Fitting a minibinder to the strands of a Rhodobacterales protein

A protein surface built from strands poses a mixed chemical problem. Its hydrophobic side chains favor burial, while its charged groups and exposed backbone need new partners when they lose contact with water. An 87-residue minibinder faced such a surface on a Tat pathway signal sequence domain protein from Rhodobacterales.

Target sequence: MLLGQEGAAQAAPSISVEMNQIQQHEGACQLTFMLRNTLESDIATLVFETVLLTKDGAVNRLTLFDMRDVPSGTPRVRQFNVPALACVDLGQVLINGVAECSGNALDAQTCIQALQFPSRIDVEILG

Starting binder sequence: GLTFKELKEIIKNGLKEAKKEYKKLGKKIESINIYELVDILNIYLYKNGKKKYIKKLQDKLLNKKLTEEEIEELIKIYEKYGVKVKQ

Predicted complex (target, then binder):
């Protein structure tokens, strides 16, 4: 009866966009994302319109993160150096919009609905 | 490449869009640095199917590719939109 039915619910295919690391560079805060795509289709283009929020929740700036391609089954690391930002001031990353999320065999709605935004650090992705 | 006329149109439309977006977030654009300007303009270019201009725009604004007269014209545009752009 419990032979894998209730406890074996398959994880839904997803596109994981993990906040992995931030690191202070000279004049910039470097944000590192780890991306994992468990859909059966490749993501050809993934682009976020983002708002960087301070630790107090104030808007620092709007910017665009172009994650490029995310092939099925192949993780990607994407790094962005954000100039004139001290990492200590960064509180959260808000996905304010998905500018593009698609592939040759992957329609935009399916792509967007599969997005997950985990974080392994104290900076969360809101979205 | 990117002509000065095209650059002016991008800046005008990009600042207009950015003022709308920042207003939704409860923030006014009054004084920004040049990198924040580039970020604003890149968003505009992407959202309007003009991403081919992103690298060309960065080159013009960040790598001293403008004449003194062109810079003065851009300052007038910034002022018309109530924005000061710092170094």

All structures were computed, and each effect described here came from a prediction model's assessment of the interface, with nothing measured.

At the start, the binder's first helix and the following loop lay against target residues V51, V59, N60 and L62. Its second helix crossed target L62, T63 and L64 and reached V47, P83, A99 and E100. Each candidate carried one replacement in the binder, made on the best design so far.

The first candidate carried Y22->D. This first-helix tyrosine had rested on target L62 and hydrogen-bonded to its backbone. The modelled interaction got far weaker, and the binder could not be placed reliably. Aspartate was probably too short to make the same bond and too polar to cover a leucine.

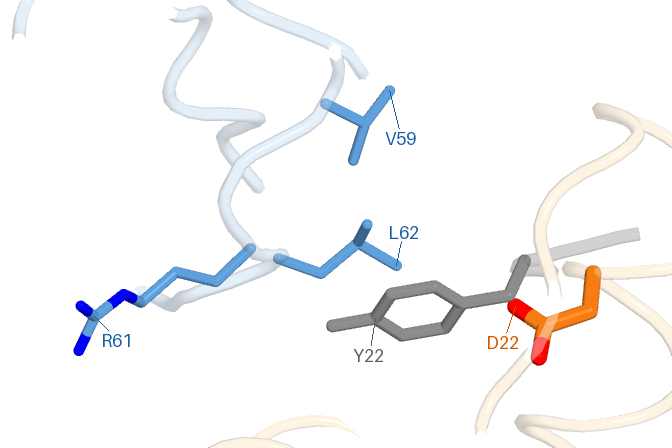
Y22->D laid onto the earlier pose, with the old side chain gray, the new one orange, and target V59, R61 and L62 blue. Dashes in these pictures mark polar contacts in a single prediction; the discussion ignores those that don't recur across predictions.

One turn along, L25->K replaced a leucine that touched target V51 and V59. Predicted binding was reduced, and the binding arrangement became uncertain. The two valines presumably offered nothing to offset the cost of taking a charge out of water.

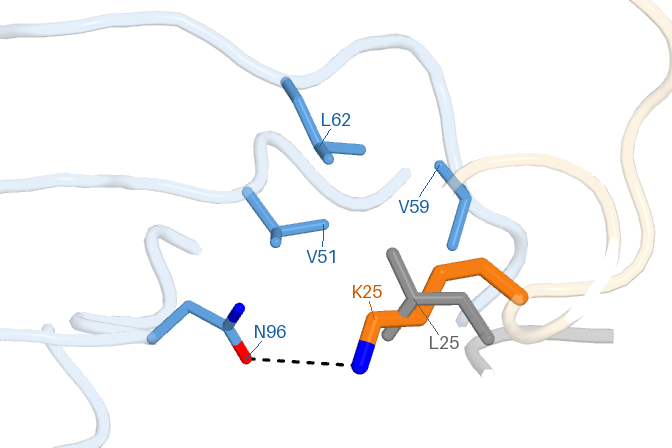
L25->K beside target V51, V59, L62 and N96.

L25->V put a smaller hydrophobic residue against the same two valines. This candidate scored about level with the starting design and was not kept. V25 touched only target V59, suggesting that a compact nonpolar group could serve here without reaching V51.

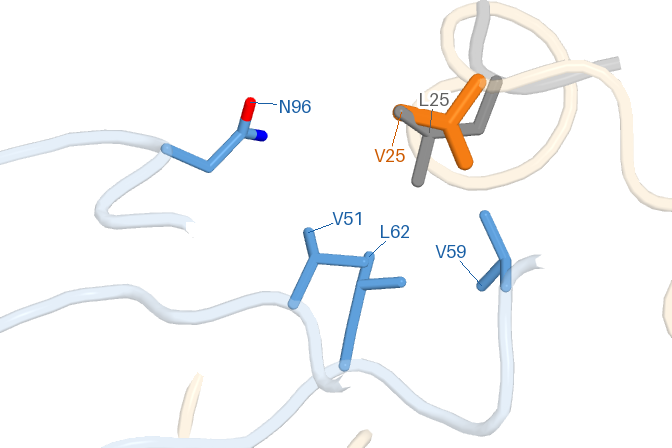
L25->V beside target V51, V59, L62 and N96.

In the second helix, I43->S removed an isoleucine lying across target L62, T63 and L64. The replacement was predicted to impair binding severely, and no dependable complex emerged. A small hydroxyl side chain probably left this largely nonpolar patch uncovered.

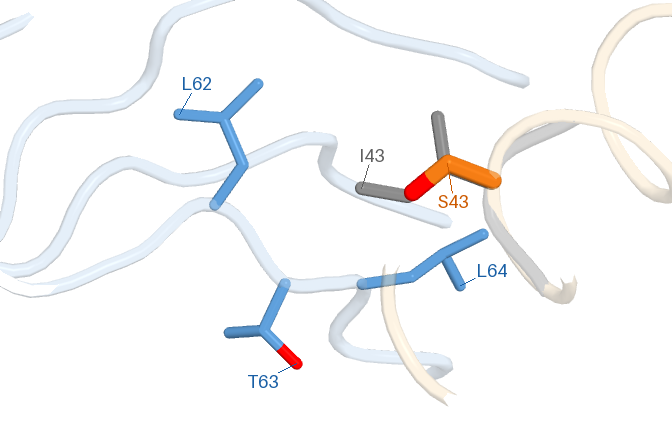
I43->S laid onto the earlier pose, with target L62, T63 and L64.

K47->N changed a second-helix lysine that only grazed target E49. Predicted binding was essentially unchanged, so lysine stayed. Asparagine did hydrogen-bond to E49, but such a bond may do little more than replace one with water.

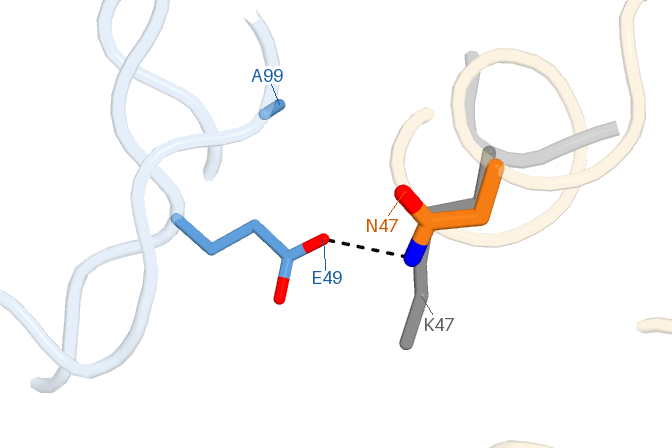
K47->N near target E49 and A99.

Earlier in that helix, D39 formed a hydrogen bond with target T63. With D39->S, the modelled interaction held about steady, and the replacement was not adopted. Serine rested against T63 without the bond, and binder Y22 also lost its bond to the target L62 backbone. Neither bond appeared indispensable in this setting.

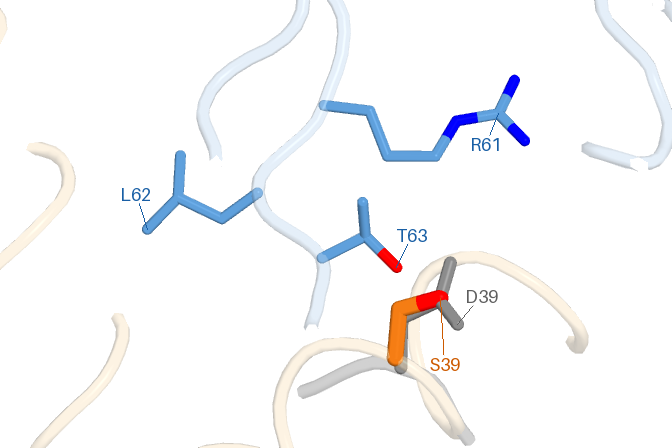
D39->S with target R61, L62 and T63.

I43->N offered an amide in place of the isoleucine covering target L62, T63 and L64. It scored far below the starting design and gave no trustworthy placement. Since asparagine is nearer to isoleucine in size than serine is, the result pointed to a need for hydrophobic character.

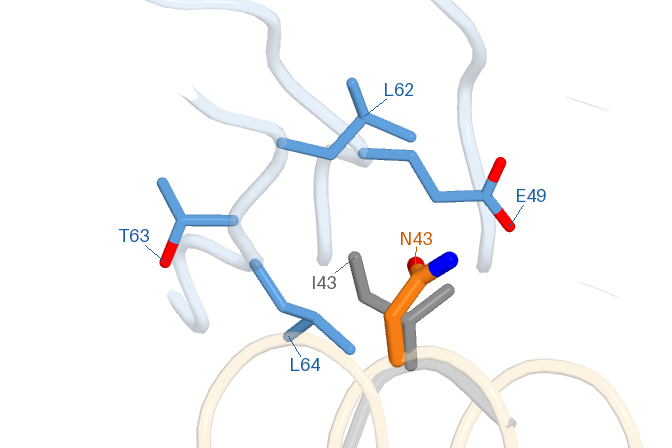
I43->N laid onto the earlier pose, with target E49, L62, T63 and L64.

E21->D shortened a first-helix glutamate that brushed target L62. There was no appreciable change in predicted binding, and glutamate was retained. Aspartate made fuller contact with L62, but an acid presumably gained little from meeting a leucine.

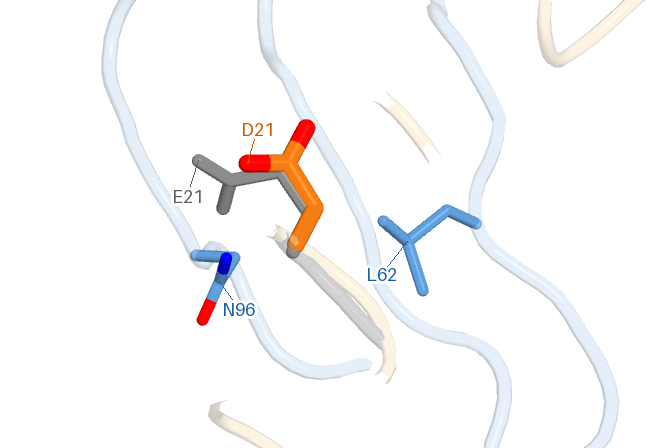
E21->D near target L62 and N96.

K47->Y exchanged the lysine at the fringe of target E49 for an aromatic residue. The modelled interaction got much stronger, and this became the best design so far. Tyrosine hydrogen-bonded to E49 and also lay against target A99. Asparagine had bonded to E49 without benefit, so the gain probably came from the ring's added packing, perhaps together with a better-held bond.

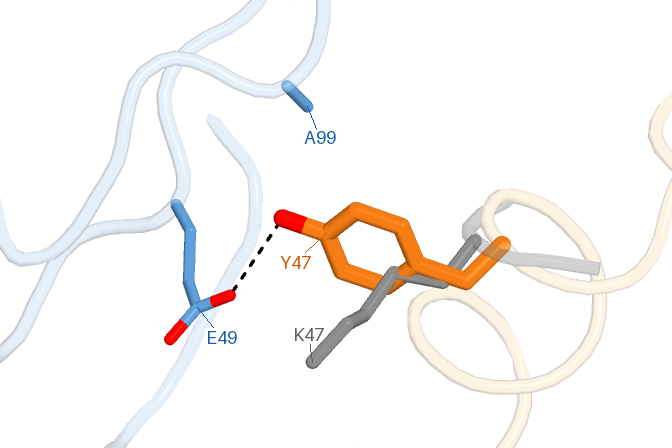
K47->Y near target E49 and A99.

With Y47 carried forward, L25->M altered the leucine on target V51 and V59. The candidate scored below the best design so far. Methionine touched both valines too, so the contacts did not explain the loss, though its more flexible chain may have been costlier to hold still.

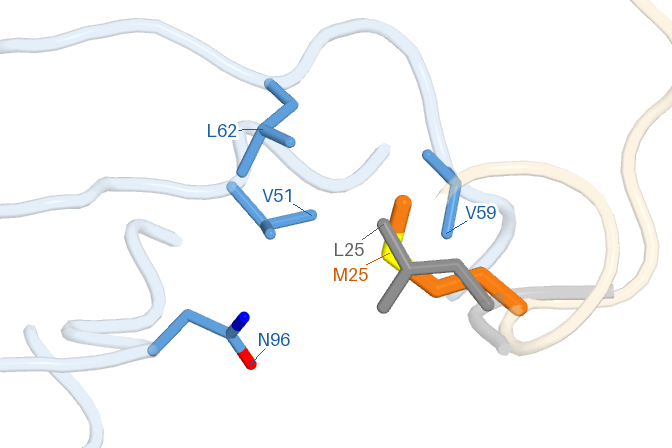
L25->M beside target V51, V59, L62 and N96.

S31->D added a charge to a binder strand, where serine had no lasting contact with the target. Predicted binding stayed about the same, and serine remained. Aspartate also found no steady partner, consistent with a position outside the interface.

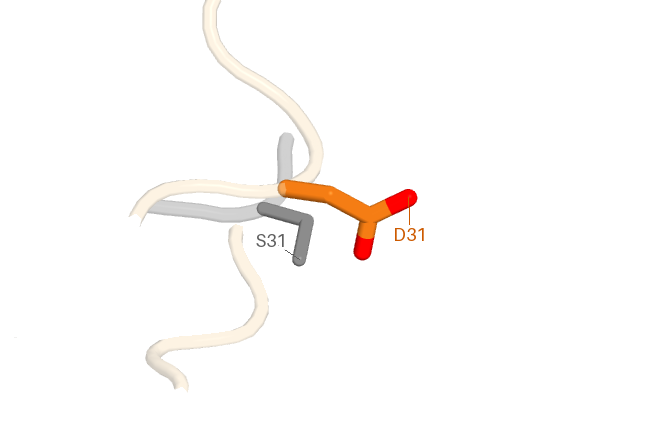
S31->D, with no target residue close enough to be drawn.

Y47->S kept a hydroxyl but removed the ring from the residue that engaged target E49 and A99. The modelled interaction got weaker. Serine maintained neither contact, apparently because it lacked the reach and surface of tyrosine.

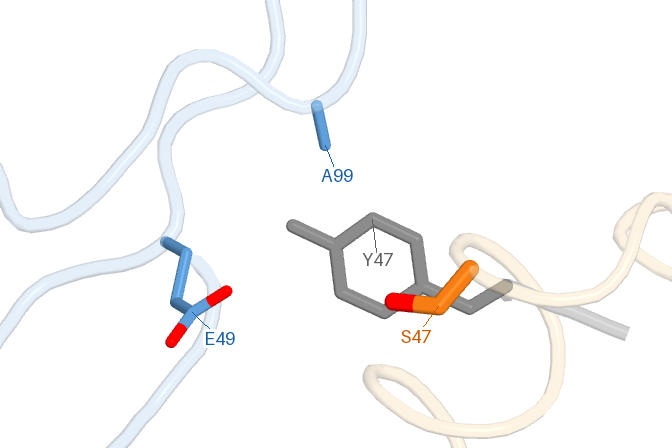
Y47->S near target E49 and A99.

A18->G took a methyl group from a first-helix position with no persistent target contact. Predicted binding was greatly improved, and G18 joined Y47 in the best design so far. Glycine made no steady contact either, but binder Y22, a turn away, now also lay against target V59. Removing the methyl may have let that ring or its helix settle more closely, although the evidence was indirect.

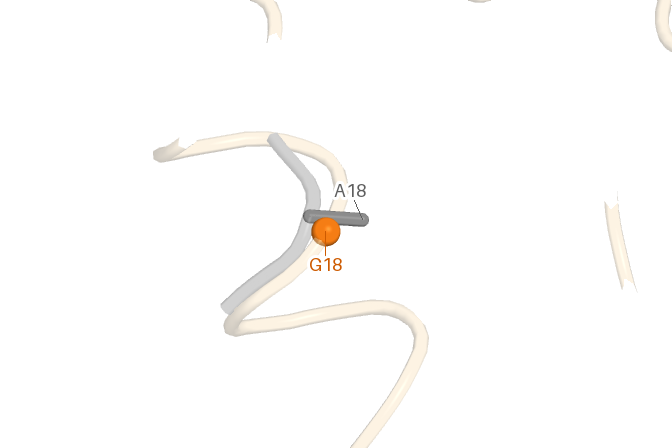
A18->G, with no target residue near enough to be shown.

On this background, E36->D shortened a second-helix glutamate that leaned on target R61. The replacement was predicted to impair binding. Aspartate formed a salt bridge with R61, while binder Y22 gained contact with R61 and lost it with target V59. The new ion pair may have been worth less than the nonpolar packing that disappeared.

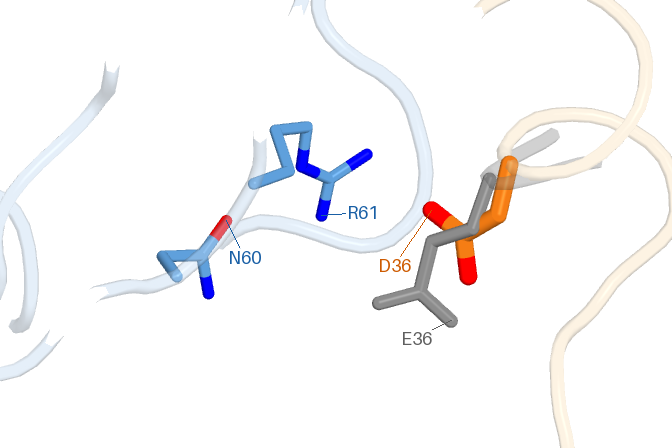
E36->D beside target N60 and R61.

Y22->V replaced the tyrosine that now covered target V59 and L62 and bonded to the L62 backbone. Predicted binding was sharply reduced. Valine had no stable contact with the target. Together with the aspartate result, this suggested that the position needed a long, broad side chain, and that hydrophobicity alone was insufficient.

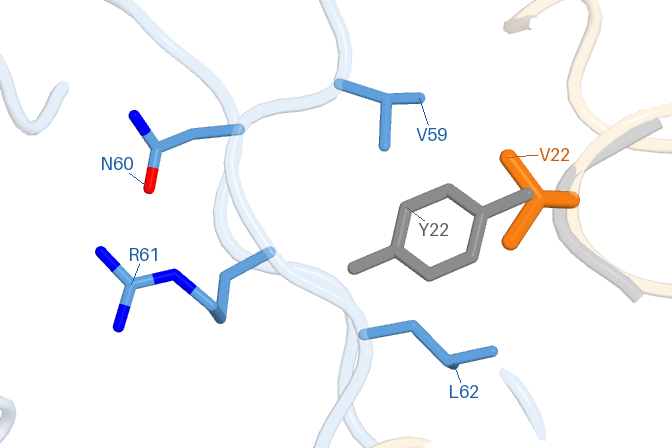
Y22->V with target V59, N60, R61 and L62.

L25->K was then tried in the design carrying G18 and Y47, where the leucine touched target L62 as well as V51 and V59. It scored far below the best design so far, and the binder's position was left in doubt. As before, the likely obstacle was a charge among nonpolar side chains.

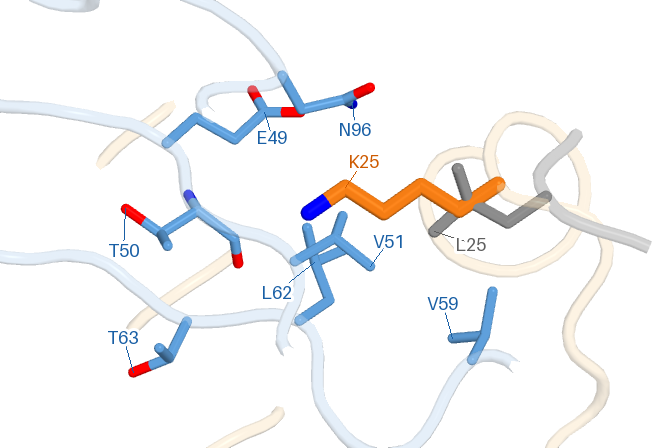
L25->K laid onto the earlier pose, with target residues including V51, V59 and L62.

I43->R put a long, charged residue where isoleucine spanned target L62, T63 and L64. The modelled interaction got much weaker. Arginine still touched all three, while binder E21 gained contact with target L62 and binder L25 lost it with target V51. Accommodating the bulky, charged group probably cost hydration and disturbed the neighboring fit.

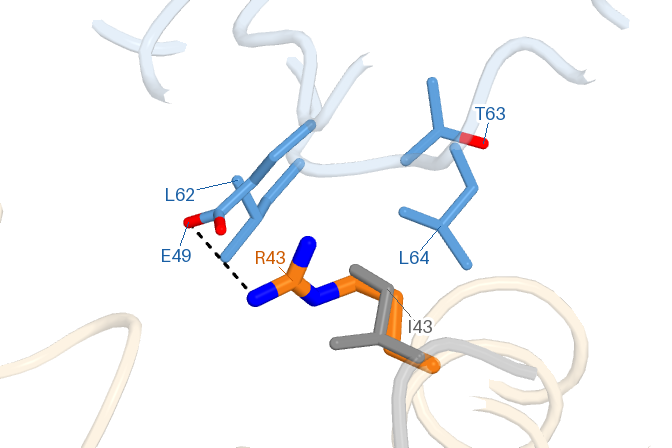
I43->R with target E49, L62, T63 and L64.

The best design overall combined K47->Y and A18->G. It scored far above the starting design, and its interface was predicted with confidence.

Final binder sequence: GLTFKELKEIIKNGLKEGKKEYKKLGKKIESINIYELVDILNIYLYYNGKKKYIKKLQDKLLNKKLTEEEIEELIKIYEKYGVKVKQ

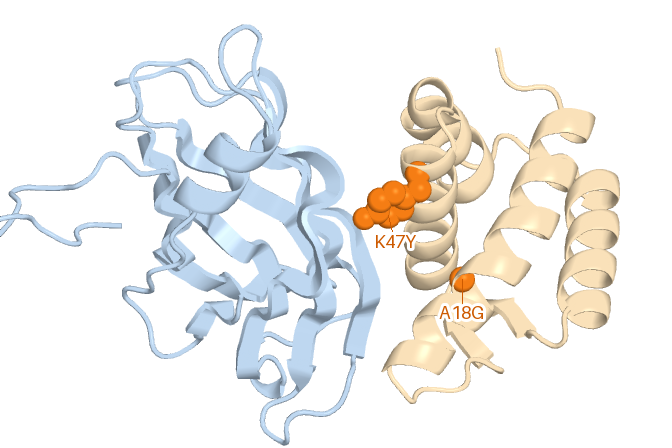
The final complex, with the target pale blue, the binder pale orange, and side chains that differ from the start as orange spheres.

The predictions favored a binder that covered the target's nonpolar residues with well-fitted side chains. Binder position 43 called for a hydrophobic group such as isoleucine across target L62, T63 and L64. Position 25 suited leucine against target V51, V59 and L62, with valine tolerated in the starting design. Tyrosine served best at position 22, over target V59 and L62, and at position 47, between target E49 and A99, each time combining packing with a hydrogen bond. Glycine was preferred to alanine at position 18, possibly for the room it left. Binder Y46, on target V47, L64, A99 and E100, also belonged to the interface, as did binder K27 and Y35, but these were never varied.

The predictions disfavored polar or charged residues at binder position 43, lysine or methionine at 25, small substitutes for Y22 or Y47, and shortening of E36. A new hydrogen bond or salt bridge was not enough to improve predicted binding, and both gains came with added packing against the target's nonpolar surface.